The site on this bacteriocin immunity protein poses a mixed chemical problem. Aromatic and aliphatic side chains share a helical surface with lysines and a glutamate, next to a proline-containing loop, so a binder has to cover nonpolar patches while accommodating the charges between them.

Target sequence: MKPKAKRLYELIHEIYKQPTYPLSQVEKQAFFEAAQKLTNNQERISLIAYRLYLTEEKAAQSHQSYKELQYLKKLLLKYRWKYYLGAVLPSSFIR

Starting antibody Fv: VH: QVQLVQSGAEVKKPGSSVKVSCKASGGTSIIFFIHWVRQAPGQGLEWIGRIDMVLGTTNYNQKFKGRATITADKSTSTAYMELSSLRSEDTAVYYCAREEFVSPHPFGYWGQGTLVTVSS VL: QIQLTQSPSSLSASVGDRVTITCSASSSTLNLYWYQQKPGKAPKAWIYYVSNLESGVPSRFSGSGSGTDYTLTISSLQPEDFATYYCQQGKSYPFTFGGGTKVEIK

Every statement about binding rests on a predicted interface, with structures and outcomes alike computed rather than measured. Binder residues carry H: or L: for the heavy or light chain, and target residues have no prefix. Numbering is sequential along each chain and follows no antibody scheme. Each candidate is made from, and compared with, the best design so far, called the parent.

## H:F101Q

The H:F101Q variant is predicted to be a worse binder than the parent. H:F101, in CDR-H3, lies against H13, Y16, F32 and A35 and makes a backbone hydrogen bond to K17. Glutamine puts a flexible polar amide in place of the ring, which probably suits this largely aromatic patch poorly. The candidate has no reliable bound model, so that reading rests on the parent's contacts.

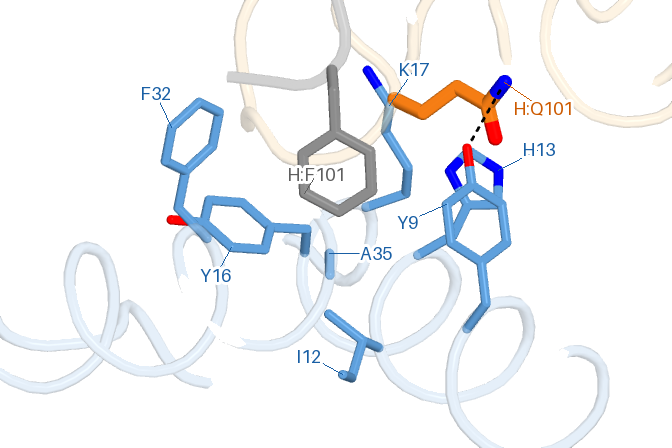
H:F101Q, with the old side chain in gray, the new one in orange and target residues including H13, Y16, F32 and A35 in blue. Only one of the repeated predictions is pictured each time, with dashes for its possible hydrogen bonds; the text follows the consensus of the predictions, so the two can differ.

## H:E99H

With H:E99H in place, the binder is expected to underperform the parent. This CDR-H3 glutamate forms a salt bridge with K17. Histidine is mostly uncharged at neutral pH and cannot pair with lysine in the same way. Loss of the charge pair is the likely cause, although the new complex is too uncertain to inspect.

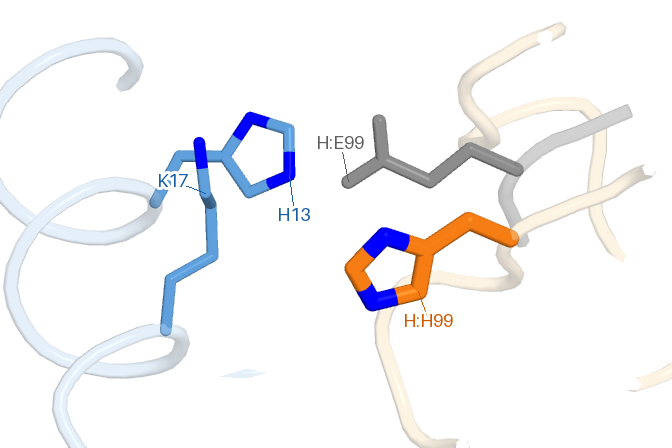
H:E99H beside target residues H13 and K17.

## L:N31A

Variant L:N31A is predicted to preserve affinity. The CDR-L1 asparagine rests against P19 in the target's loop, whereas alanine makes no consistent contact with the target. The asparagine side chain therefore seems to contribute little in this parent. The replacement brings no gain and is not carried forward.

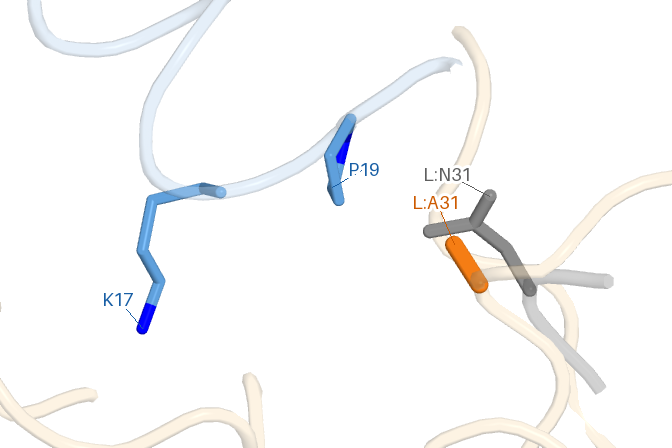
L:N31A beside target residues K17 and P19.

## H:F101D

In the H:F101D variant, modelled recognition of the target is poorer than in the parent. Aspartate removes the ring that covers H13, Y16, F32 and A35 and offers a short, charged side chain. Burying a carboxylate there would presumably cost it favorable contact with water, but no dependable structure shows where it settles.

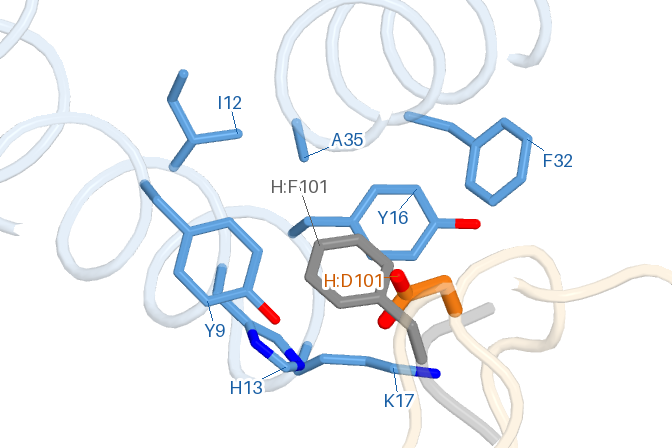
H:F101D with target residues including H13, Y16, F32 and A35.

## H:F33L

If the binder takes on H:F33L, its engagement with the target is predicted to be enhanced. This CDR-H1 position touches H13 both before and after, so the contacts do not explain the gain. Leucine remains hydrophobic but is smaller, and may fit more easily beside the histidine ring. The candidate becomes the parent.

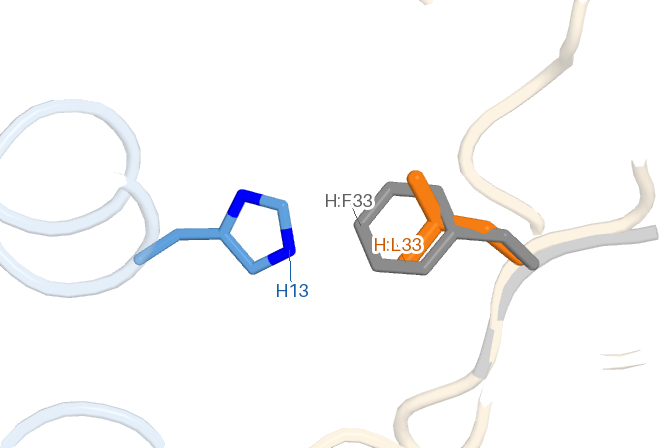
H:F33L beside target residue H13.

## H:L55F

The H:L55F variant is computed to be a better binder than the parent. In CDR-H2, leucine meets M1, Y9 and E10. Phenylalanine keeps M1 and Y9, leaves E10, and extends over A5 and K6. Elsewhere, H:T57 gains a hydrogen bond to E10 and L:L30 reaches T20. The broader ring plausibly covers more nonpolar helix surface while the glutamate acquires a polar partner. H:L55F is carried forward with H:F33L.

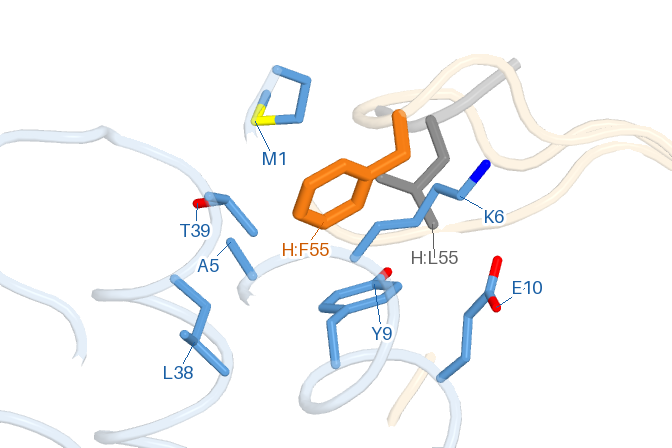
H:L55F with target residues including M1, A5, K6, Y9 and E10.

## H:F101T

With H:F101T in place, the binder is predicted to underperform the parent by a wide margin. In this parent, the phenylalanine contacts Y9 and I12 as well as H13, Y16, F32 and A35. Threonine is short and branches next to the backbone, so it is unlikely to span that surface. The candidate cannot be placed on the target with confidence.

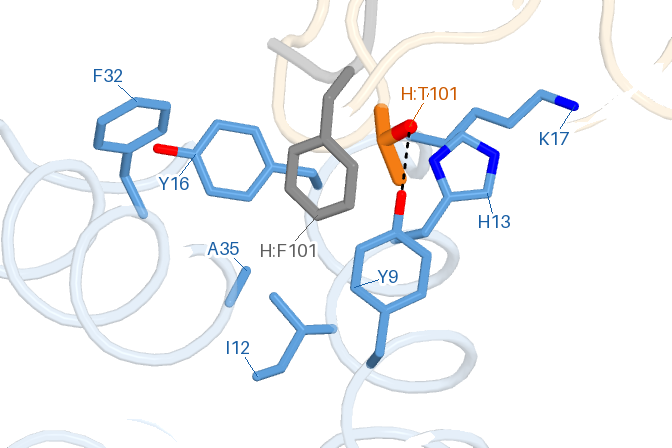
H:F101T with target residues including Y9, I12, H13, Y16 and F32.

## H:V54Y

Variant H:V54Y is predicted to lower affinity. Valine and tyrosine both lie against T39 from CDR-H2, so the larger residue finds no new partner. H:I31 gains contact with F32, but the hydrogen bond from H:T57 to E10 and the contact of L:L30 with T20 disappear. The extra bulk may shift how the whole Fv sits.

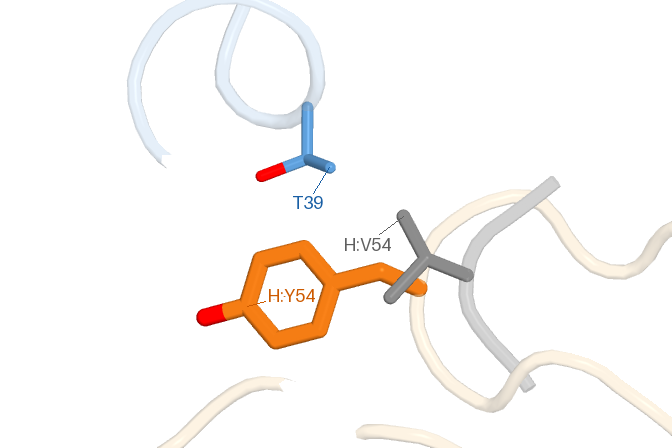
H:V54Y beside target residue T39.

## L:L30S

In the L:L30S variant, computed recognition of the target falls below the parent's. The CDR-L1 leucine covers P19 and T20, which serine only grazes. A small hydroxyl side chain apparently lacks the reach and nonpolar surface to make use of the proline ring.

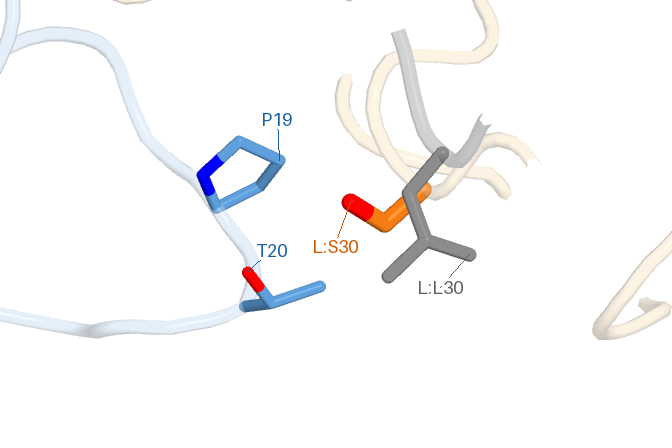
L:L30S beside target residues P19 and T20.

## H:D52F

If the binder takes on H:D52F, its engagement is expected to be severely impaired. The CDR-H2 aspartate sits against Y9 and hydrogen-bonds to it. Phenylalanine cannot make that bond and needs much more room, so it may crowd Y9 or distort its own loop. No trustworthy bound structure is available to separate these effects.

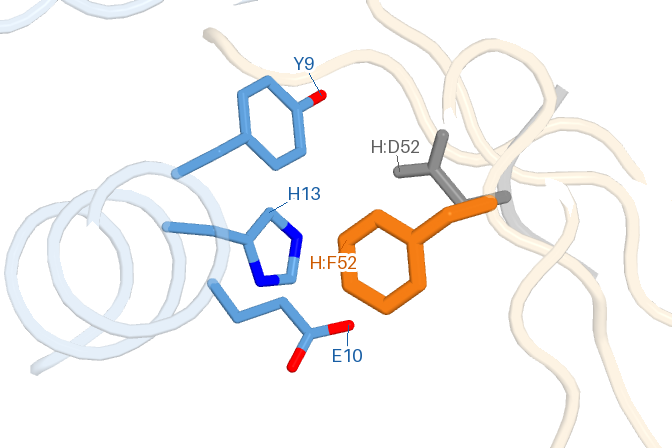
H:D52F beside target residues Y9, E10 and H13.

## H:I31M

The H:I31M variant is modelled as a better binder than the parent. Isoleucine in CDR-H1 touches Y9, Q36 and T39. Methionine keeps these and adds F32 and A35, probably because its longer, unbranched chain can follow the nonpolar surface further.

Meanwhile, H:D52 loses its packing and hydrogen bond with Y9 and ends up near the like charge of E10. The candidate improves despite this, which suggests that the lost bond alone does not account for the H:D52F result. H:I31M joins the parent.

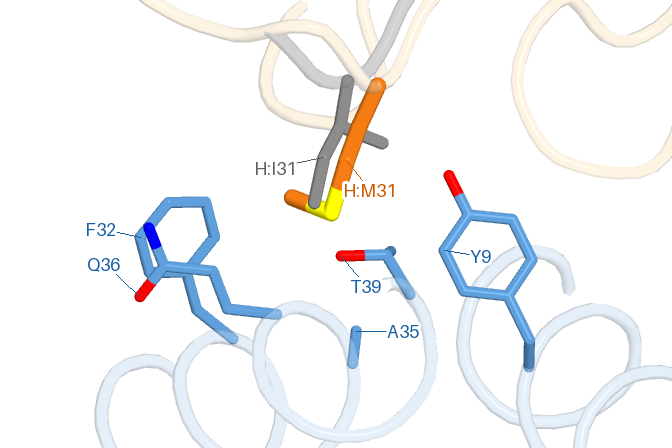
H:I31M beside target residues Y9, F32, A35, Q36 and T39.

## L:Y49W

With L:Y49W in place, the binder is predicted to outperform the parent. The CDR-L2 tyrosine hydrogen-bonds to the backbone of K17 and rests on P19. Tryptophan gives up that bond but lies along K17, Q18 and P19. Broad coverage by the indole ring appears to be worth more here than the hydroxyl's bond, and the replacement is kept.

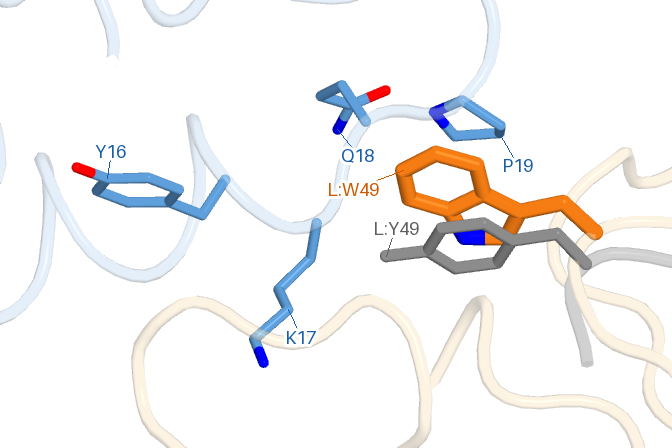
L:Y49W beside target residues Y16, K17, Q18 and P19.

## L:W49Q

Variant L:W49Q is computed to lower affinity. Glutamine touches P19 and restores the hydrogen bond to the K17 backbone, but lacks tryptophan's packing against K17 and Q18. CDR-H3 is affected too: H:E99 no longer packs against K17, and H:E100 and H:F101 lose their backbone hydrogen bonds to it. The large ring may help hold K17 where the heavy chain can engage it.

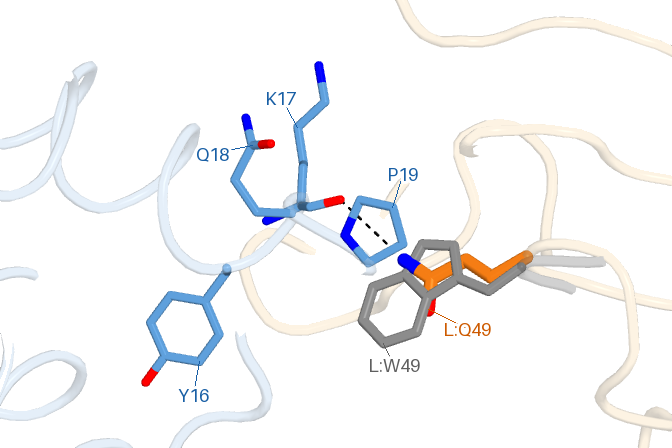
L:W49Q beside target residues Y16, K17, Q18 and P19.

## H:F101H

In the H:F101H variant, predicted recognition is weaker than in the parent. Histidine retains Y9, I12 and H13 and adds a hydrogen bond to the Y9 backbone. It loses Y16, A35 and the backbone bond to K17, although H:H105 gains a backbone bond to that lysine. A smaller, polar ring seems unable to fill the patch as phenylalanine does, even with new hydrogen bonds.

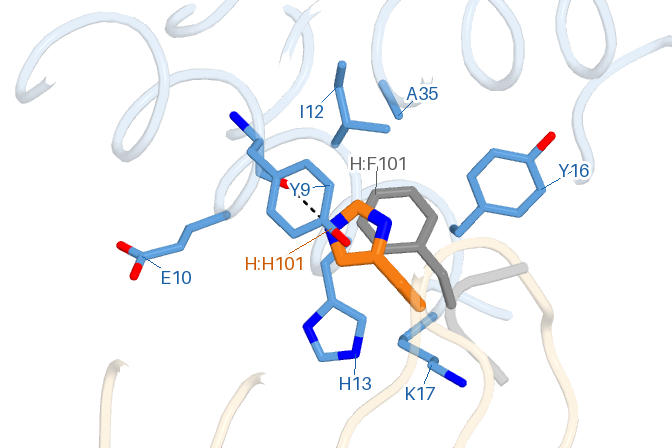
H:F101H with target residues including Y9, I12, H13, Y16 and A35.

## L:W49E

If the binder takes on L:W49E, its engagement is predicted to be impaired. Of tryptophan's partners K17, Q18 and P19, glutamate keeps only P19, and it forms no salt bridge with the lysine. L:N31 loses a hydrogen bond to the K17 backbone, H:F101 exchanges I12 for F32, and H:T57 gains packing against E10. As with glutamine, reduced coverage around the target's loop is the likely cost.

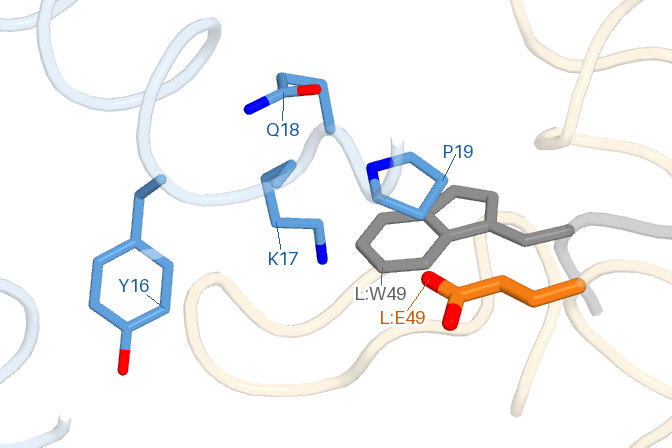
L:W49E beside target residues Y16, K17, Q18 and P19.

## H:T57D

The H:T57D variant is expected to bind less well than the parent. This CDR-H2 threonine lies against K6 and hydrogen-bonds to E10. Aspartate keeps the K6 contact and adds a salt bridge to it, but trades the E10 bond for a close approach of two negative charges. H:F55 also loses A5. These penalties probably outweigh the new charge pair, and the parent keeps its threonine.

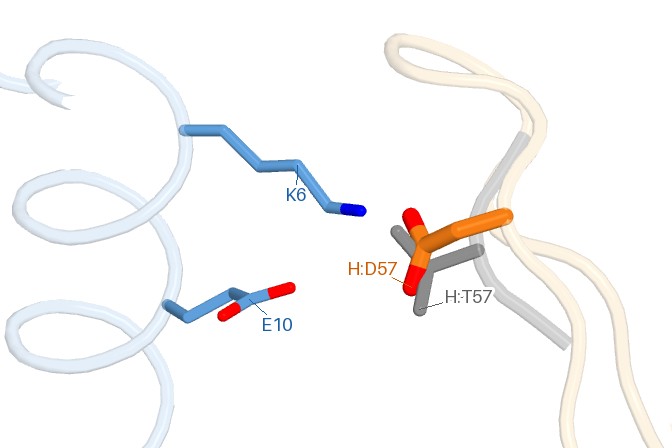
H:T57D beside target residues K6 and E10.

## The resulting design

The best design overall is H:I31M+H:F33L+H:L55F+L:Y49W. It is predicted to bind far better than the starting Fv, and its interface is modelled with confidence.

Final sequence: VH: QVQLVQSGAEVKKPGSSVKVSCKASGGTSIMFLIHWVRQAPGQGLEWIGRIDMVFGTTNYNQKFKGRATITADKSTSTAYMELSSLRSEDTAVYYCAREEFVSPHPFGYWGQGTLVTVSS VL: QIQLTQSPSSLSASVGDRVTITCSASSSTLNLYWYQQKPGKAPKAWIYWVSNLESGVPSRFSGSGSGTDYTLTISSLQPEDFATYYCQQGKSYPFTFGGGTKVEIK

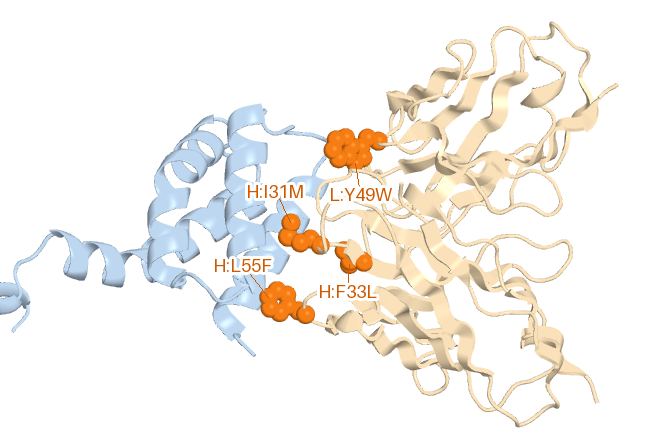
The whole final complex, with the target in pale blue, the binder in pale orange and the side chains that differ from the start as orange spheres.

## What this target wants

On the helices, the predictions favor hydrophobic side chains sized to their positions. Phenylalanine at H:101 covers Y9, I12, H13, Y16 and A35 and is preferred to glutamine, aspartate, threonine and histidine. Around it, the models favor a long, flexible methionine at H:31 reaching F32 and A35, and phenylalanine at H:55 over A5, K6 and Y9. Smaller residues do better than the aromatics tried at H:33, H:52 and H:54, where leucine, aspartate and valine, respectively, are preferred.

Around the target's loop, the predictions favor broad packing, with tryptophan at L:49 along K17, Q18 and P19 and leucine at L:30 against the proline. L:N31 appears less important, though alanine is tried there only in the starting design. The favored polar partners are glutamate at H:99 for K17, supported by CDR-H3 backbone hydrogen bonds, and a neutral threonine at H:57 for E10.

The predictions argue against polar replacements at H:101 and L:30, glutamine or glutamate at L:49, and bulky rings at H:52 and H:54. They also disfavor removing the negative charge at H:99 or adding one at H:57, where a salt bridge to K6 comes with a like charge next to E10.